# Interface swaps in a nanobody designed against an HTH LysR-type protein

The target is an HTH LysR-type domain-containing protein from a Clostridiales bacterium.

Target sequence: MYTKVRVTLRNDDCEHEGHGFGRGIELLLAGVERHGSLNRAAKEMGMAYSKAWRIIKQAEEEFHIELLSRDGPHGSTLTEEGRVLFGRYVEMLHAAEQGALAVFDKYYKDIR

Starting nanobody binder, numbered sequentially along the chain: QVQLVESGGGLVQAGGSLRLSCAASGSISNLYYMGWYRQAPGKQREVVATSVFNGFTAYADSVKGRFTISRDNDKNTVDLQMNNLKPEDTADYYCRAEEVENLDTDNVYWGQGTQVTVSS

The two are predicted to dock like this:
């Protein structure tokens, strides 16, 4: 038995259905940083490029920032704002996991 | 199936350094998170450091500035460089990896642990 956490950031005042910044965007942005390409990041996740693009654009609209910038006709990189948000997201996951682990270990101490 | 094996633990004097290493083997597809956890006798387990495969990291406040996590995605290894060690860093240290299959499916693996003892 083990615990896993998920964190999703939402803008309170979003007028349309969005996904916020959560696991899907985390994996896409990490893939862009690794591969230099949203298309390759999406392919790695088994996701259509058009869906990956829509997910990114919806988050950019929800948070009023740019997450990706173009690096030529076939490449992408994270913006400085994108890197900052990603790093904060990772810190939030780390803190949330510590909290979940404390409660989990109180009731279920099974790590082996 | 993924197996994690830690190494590098031992006895060290306060102020000293150790480097822990964790190697993953088996049927590996995508180890997205790799990290280090610790538990001292009679204490709660603590998340020490986390590494995302794209290079981003997070640390417990108690180790920031002293510990550095690093990974080699080609070898599927994650290391923890521990500097300026204190007696309160004494614990069993465990490697943890999370393999991502898709957006909703992950597999979590634990190592068996390596002991670190910091003497005053």
């Amino acid at each position: 038995m083990y615990t896993k956490v998920r964190v999703t950031l939402r803008n309170d005042d979003c007028e349309h259905e969005g996904h916020g910044f959560g696991r899907g965007i985390e994996l896409l942005l990490a893939g862009v940083e690794r591969h230099g390409s949203l298309n390759r990041a999406a392919k790695e996740m088994g996701m259509a490029y058009s869906k990956a693009w829509r997910i990114i654009k919806q988050a950019e609209e929800e948070f009023h920032i740019e997450l990706l910038s173009r690096d030529g006709p076939h490449g992408s990189t994270l913006t400085e704002e994108g890197r900052v948000l990603f790093g904060r997201y990772v810190e939030m996951l780390h803190a949330a996991e510590q909290g979940a682990l404390a409660v989990f270990d109180k009731y279920y101490k099974d790590i082996r | 199936q993924v197996q994690l094996v830690e190494s590098g633990g031992g006895l060290v004097q306060a102020g000293g350094s150790l480097r822990l290493s964790c190697a993953a083997s088996g049927s590996i597809s995508n180890l997205y998170y790799m990290g280090w956890y610790r538990q001292a006798p009679g204490k709660q387990r603590e998340v020490v450091a986390t590494s995302v495969f794209n290079g981003f990291t997070a640390y417990a406040d108690s180790v920031k500035g002293r510990f550095t996590i690093s990974r080699d995605n080609d070898k599927n290894t994650v290391d923890l460089q521990m500097n300026n060690l204190k007696p309160e860093d004494t614990a069993d240290y465990y490697c943890r990896a999370e393999e991502v299959e898709n957006l909703d499916t992950d597999n979590v693996y634990w190592g068996q642990g390596t002991q670190v003892t910091v003497s005053s």

All structures and binding changes described here are computational predictions rather than experimental observations.

## 1. Y33F and A58T

Swapping Y33F in CDR1 and A58T in CDR2 of the starting design lowers predicted affinity. Without its hydroxyl, binder residue 33 gives up a hydrogen bond to target E26 and lies against target H94 instead. The bulkier T58 only grazes target V90 and H94, where alanine fits closely, and framework V47 loses its packing on target H94, E97 and Q98. Poorer seating on this helix may explain the decline, but neither swap is isolated. The starting design remains the template.

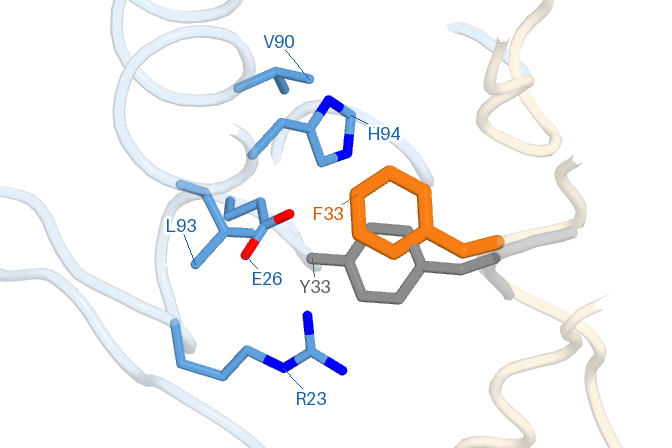
Y33F near target R23, E26, V90, L93 and H94, with the old side chain in gray, the new one in orange and target residues in blue. The close-ups each come from a single predicted structure, whose polar contacts are dashed; only those that persist from model to model count as bonds in the text.

## 2. Y33E and F56N

With Y33E in CDR1 and F56N in CDR2, the modelled interface deteriorates sharply, and the binder cannot be placed reliably. In the template, Y33 hydrogen-bonds to target E26, while F56 covers target R83, F86 and G87. A glutamate could repel E26, and a small, polar asparagine would replace little of the ring's nonpolar surface. Either or both could be responsible, and neither is kept.

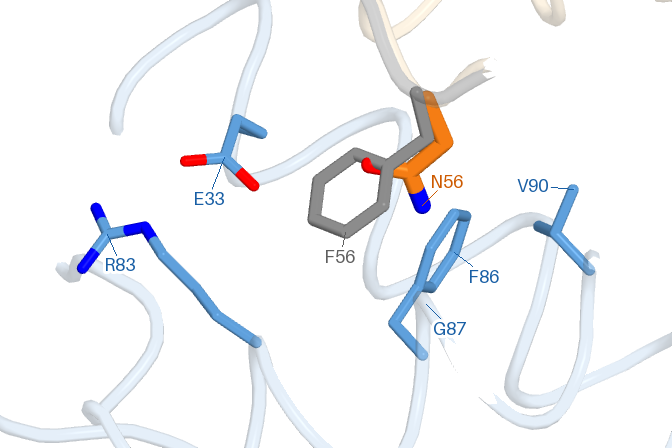
F56N laid onto the earlier design's pose, with target E33, R83, F86, G87 and V90.

## 3. Y32F

Predicted affinity is essentially unchanged by Y32F in CDR1. Phenylalanine retains the tyrosine's packing against target E26, L27 and A30 but cannot hydrogen-bond to E26. Nearby, binder N30 gains a hydrogen bond to target R34. The hydroxyl thus appears dispensable while the ring stays in place. The template keeps Y32.

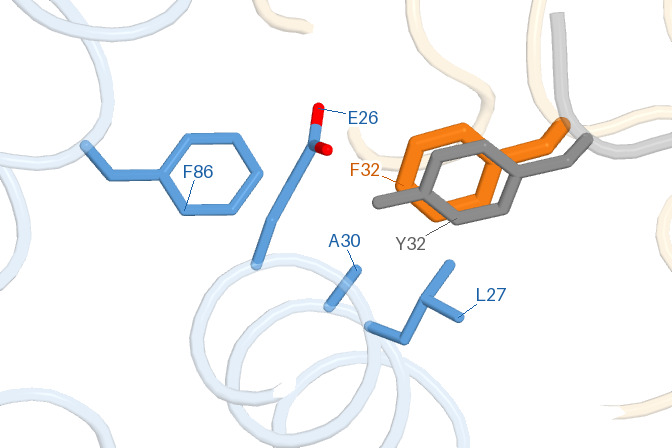
Y32F beside target E26, L27, A30 and F86.

## 4. V52I, N54G and G55I

The CDR2 swaps V52I, N54G and G55I are together computed to be neutral. I52 occupies the same hydrophobic patch as valine, on target F86 and V90. G54 loses the asparagine's contacts with target A30 and F86, whereas I55 reaches target E33. Binder Y33 also switches its hydrogen bond from target E26 to E97. Gains and losses may cancel, and the template is unchanged.

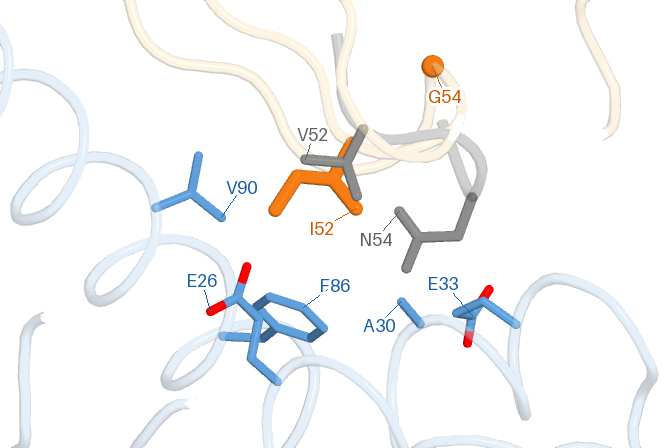
V52I and N54G with target E26, A30, E33, F86 and V90.

## 5. N54D, Y59M and L103V

Combining N54D and Y59M in CDR2 with L103V in CDR3 leaves predicted affinity about level. D54 leaves target A30 and F86 and only skims R34, while M59 loses a marginal contact with target H94. V103 lacks the leucine's backbone hydrogen bond to target R23 but packs against R23, L27 and M45, so a shorter hydrophobic side chain seems to fit here. None of the swaps is adopted.

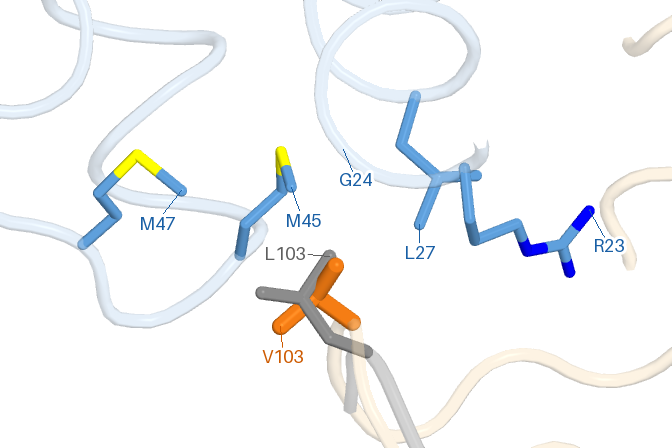
L103V among target R23, G24, L27, M45 and M47.

## 6. Y32G

Y32G in CDR1 is computed to be strongly unfavorable, and no dependable binding arrangement emerges. Glycine removes the ring that rests on target E26, L27 and A30, and may also loosen the loop. Since phenylalanine is tolerated at this position, the loss of the ring is a likelier cause than the loss of the hydroxyl. Y32 stays in the template.

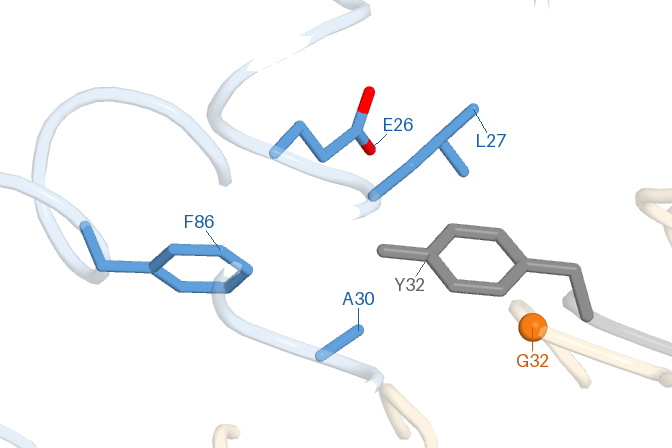
Y32G beside target E26, L27, A30 and F86.

## 7. Y32H and F53M

The modelled interface improves with Y32H in CDR1 and F53M in CDR2. Histidine preserves a ring against target L27 and a hydrogen bond to target E26, and binder Y33 now packs on E26 too. M53 keeps the phenylalanine's contact with target R34, although both new residues release A30. Smaller side chains may let the loops settle better on this helix, but the credit cannot be divided. Both swaps enter the template.

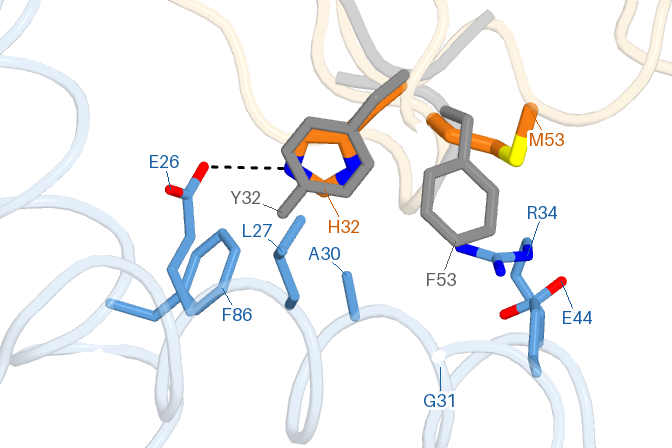
Y32H and F53M with target E26, L27, A30, G31, R34, E44 and F86.

## 8. V52P and R96Y

Predicted affinity is far lower after V52P in CDR2 and R96Y in CDR3, with the binder's position left uncertain. V52 normally sits on target F86 and V90, and proline could distort the backbone that presents it. Tyrosine cannot reproduce the salt bridge from binder R96 to target E97, and its ring may fit poorly there. The two effects are not separated, and both swaps are discarded.

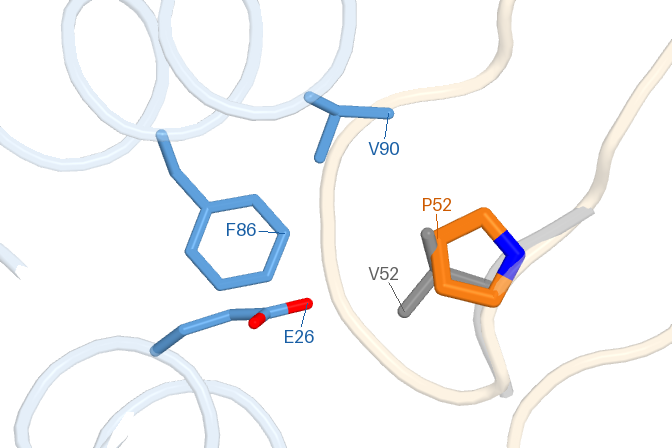
V52P laid onto the earlier design's pose, with target E26, F86 and V90.

## 9. Y33R

On its own, Y33R in CDR1 makes little difference to predicted affinity. The tyrosine hydrogen-bonds to and packs against target E26, whereas the arginine only brushes E26 and L93. Binder T50 also loses its hydrogen bond to target H94. Although its charge complements E26, arginine forms no salt bridge in this setting, and the template retains Y33.

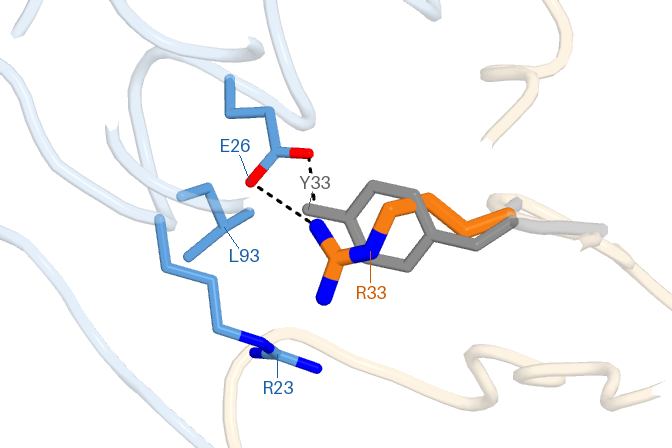
Y33R near target R23, E26 and L93.

## 10. T50R, M53L and Y59D

The modelled interface is neither better nor worse with T50R, M53L and Y59D, all in CDR2. R50 forfeits the threonine's hydrogen bond to target H94 and brings positive charge near target K4. L53 packs on target R34 as methionine does, and D59, like tyrosine, hardly reaches H94. New hydrogen bonds from binder R96 and D104 to target T3 and R6, respectively, may compensate. The template stands.

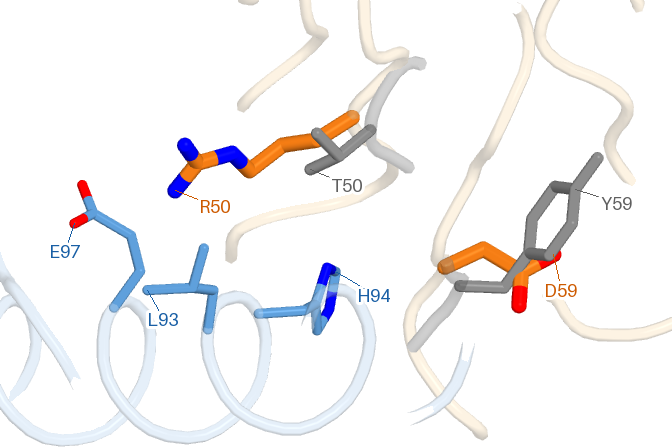
T50R and Y59D with target L93, H94 and E97.

## 11. H32N, N102D and L103D

H32N in CDR1, together with N102D and L103D in CDR3, is computed to be highly unfavorable, yielding no trustworthy model of the complex. Asparagine removes the ring from target L27, as glycine does in trial 6. The aspartates add charge to an already acidic loop, at positions where N102 skims target M45 and L103 packs against it. Lost nonpolar packing is a plausible cause, but no single swap can be blamed. All are dropped.

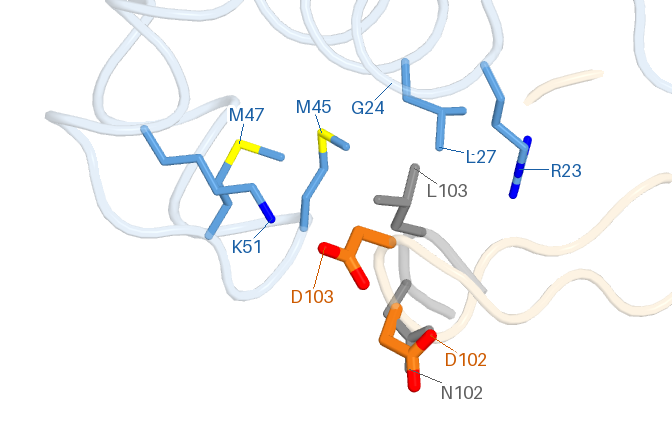
L103D and N102D with target R23, G24, L27, M45, M47 and K51.

## 12. M53G

Predicted affinity is higher with M53G in CDR2. Glycine gives up the methionine's packing on target R34 and makes only glancing contact with A30 and R34. Elsewhere, binder F56 extends onto target E33 and L78, and binder T50 packs on target H94, although Y33 disengages from target E26. The gain is probably indirect, with less bulk or a freer backbone allowing CDR2 to seat better. G53 joins the template.

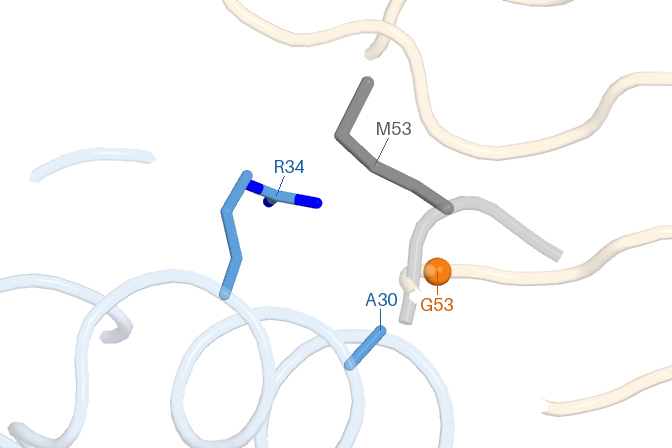
M53G beside target A30 and R34.

## 13. Y33R, G55T and E101R

The combination of Y33R in CDR1, G55T in CDR2 and E101R in CDR3 is computed to be favorable. Y33 has no stable target contact in the template, but R33 forms a salt bridge with target E26, hydrogen-bonds to the backbone of V5 and packs on L93, despite lying near the like-charged R23. Where glycine makes no lasting contact, T55 engages target E33 through packing and both backbone and side-chain hydrogen bonds, and binder N54 also bonds to E33. R101, like the glutamate before it, is only loosely associated with target E44.

These additions appear to outweigh the loss of salt bridges from binder R96 to target E97 and from binder E98 to target K4. Y33R alone is neutral on an earlier template, so any benefit it brings may depend on context. All three swaps are carried forward.

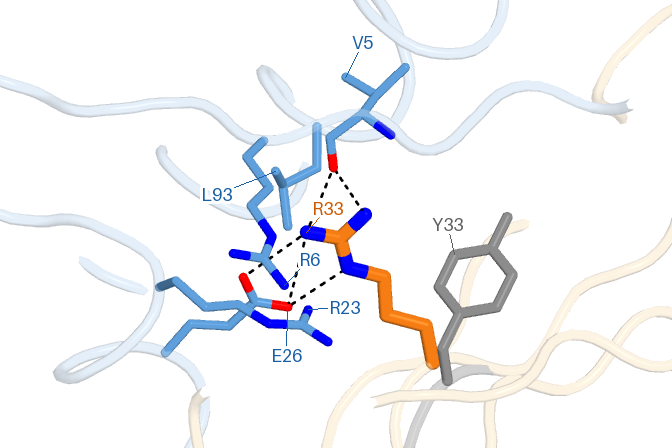
Y33R among target V5, R6, R23, E26 and L93.

## 14. L31N and F56L

The modelled interface deteriorates markedly with L31N in CDR1 and F56L in CDR2. Binder residue 31 is peripheral, brushing target R34 before and E44 after. F56, by contrast, spans target E33, L78, R83, F86, G87 and V90, whereas leucine reaches only A30, E33 and F86. Binder R33 also loses its contacts with target V5 and L93. With trial 2, this suggests a need for the broad aromatic ring, although position 56 is never changed alone. The template is retained.

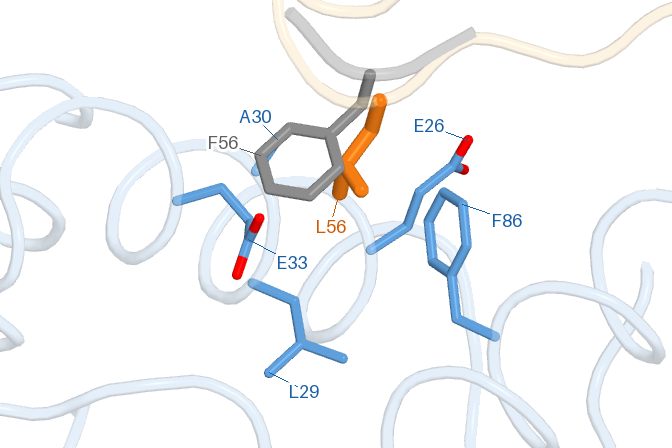
F56L with target E26, L29, A30, E33 and F86, the old binder being laid onto the new pose.

## 15. R33K, Y59F and N102T

Predicted affinity holds roughly steady with R33K in CDR1, Y59F in CDR2 and N102T in CDR3. Lysine exchanges the arginine's contacts with target V5, E26 and L93 for a salt bridge to E97, and binder R96 pairs with E97 again. F59 and T102 remain marginal, near target H94 and M45, respectively. Either acidic partner seems able to accommodate a positive charge at binder position 33. The swaps are not taken up.

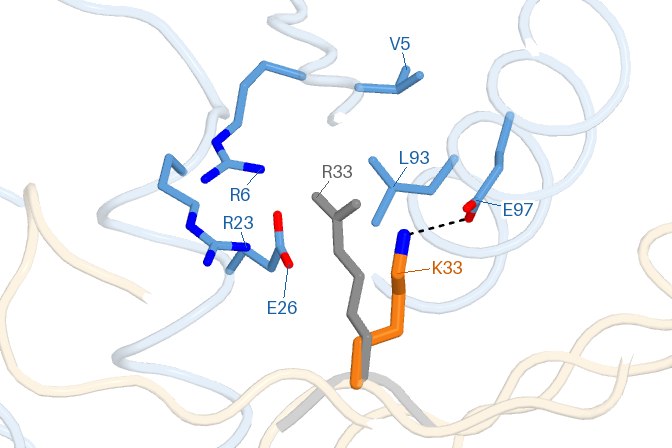
R33K with target V5, R6, R23, E26, L93 and E97.

## 16. L103K

L103K in CDR3 is computed to be about neutral. Leucine packs on target R23 and M45, while lysine lies along M45 and M47 and adds a main-chain hydrogen bond with M45. Its aliphatic stem probably stands in for leucine, but its charged tip approaches target K51, which may offset any gain. The template keeps L103.

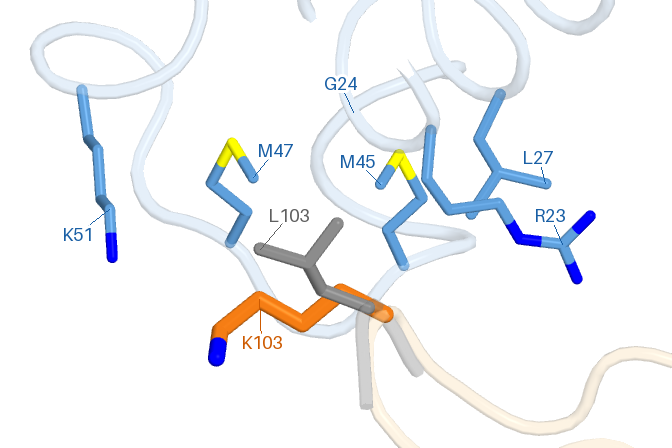
L103K among target R23, G24, L27, M45, M47 and K51.

## 17. D104W

D104W in CDR3 has no appreciable effect on predicted affinity. Neither aspartate nor tryptophan holds a contact with the target, so the large ring seems to find no surface to cover. Binder N30 loses its packing on target E44, apparently at little cost. D104 remains in the template.

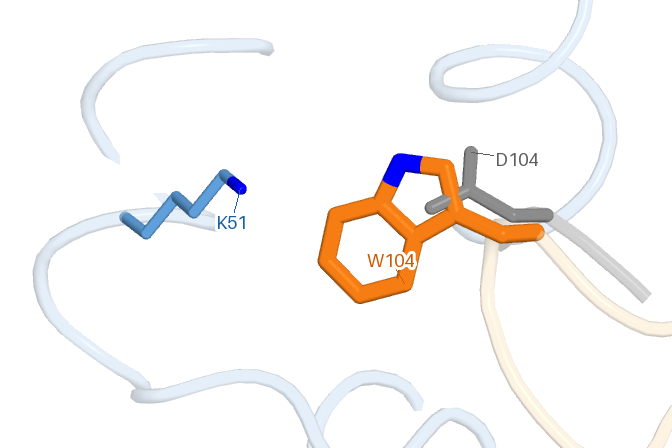
D104W with target K51.

## 18. L103M

With L103M in CDR3, predicted affinity stays much the same. Methionine retains the leucine's contact with target M45 and trades R23 for G24 and M47. Alongside the valine and lysine variants, this suggests a permissive site that accepts several shapes of aliphatic surface. The template is unaltered.

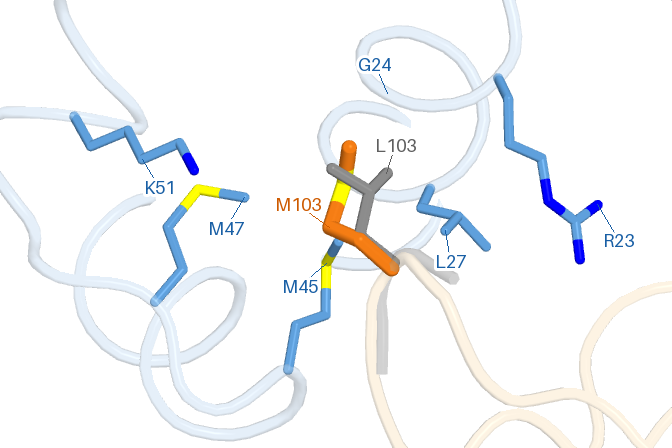
L103M among target R23, G24, L27, M45, M47 and K51.

## 19. D104N

The modelled interface is effectively unchanged by D104N in CDR3. The swap removes a negative charge while preserving size, and neither residue makes persistent contact with the target. As with tryptophan, the side chain here seems to matter little, and the swap is not kept.

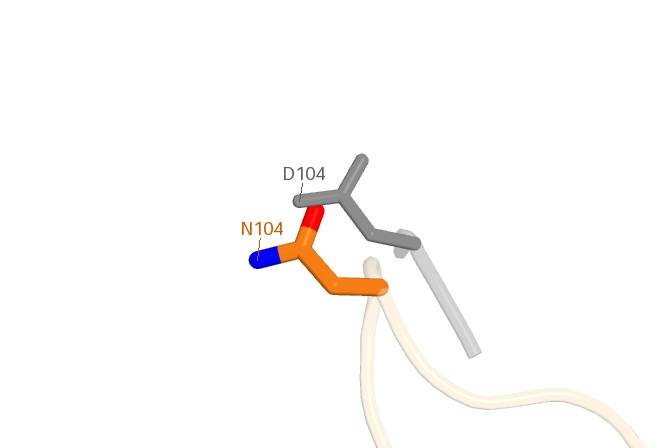
D104N, with no target residue close enough to be drawn.

## What the predictions favor

The best design is that of trial 13, which differs from the start by Y32H, Y33R, F53G, G55T and E101R. Its predicted affinity is much higher, and its interface is modelled with confidence.

Final sequence: QVQLVESGGGLVQAGGSLRLSCAASGSISNLHRMGWYRQAPGKQREVVATSVGNTFTAYADSVKGRFTISRDNDKNTVDLQMNNLKPEDTADYYCRAEEVRNLDTDNVYWGQGTQVTVSS

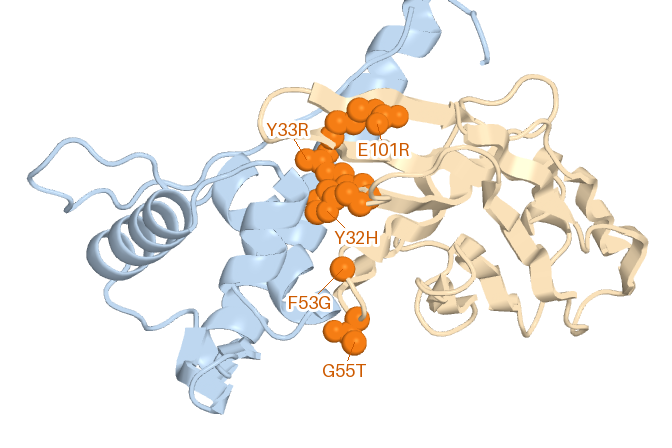
The whole final complex, with the target in pale blue, the binder in pale orange and side chains that differ from the start as orange spheres.

The predictions favor a ring at binder position 32 against target E26 and L27, a branched hydrophobic residue at 52 on target F86 and V90, and phenylalanine at 56 across the neighboring patch. Glycine is preferred to methionine at 53. The best combination also places a positive charge at 33 near target E26 and a hydrogen-bonding threonine at 55 against target E33, although their separate contributions are unresolved. Position 103 accepts varied side chains with aliphatic surface for target M45, while 104 appears indifferent.

Other contacts in the final model are never varied, so their importance is untested. Framework Y37, R45 and V47 lie along the target helix from H94 to D105. In CDR3, the acidic E98 pairs with target R23, and D106 with target K4, R6 and R23.

The clearest change to avoid is removing the ring at binder position 32. The predictions also caution against smaller side chains at 56, proline at 52, tyrosine at 96, and acidic residues at 33, 102 or 103, although each of these is seen only in combination with other swaps.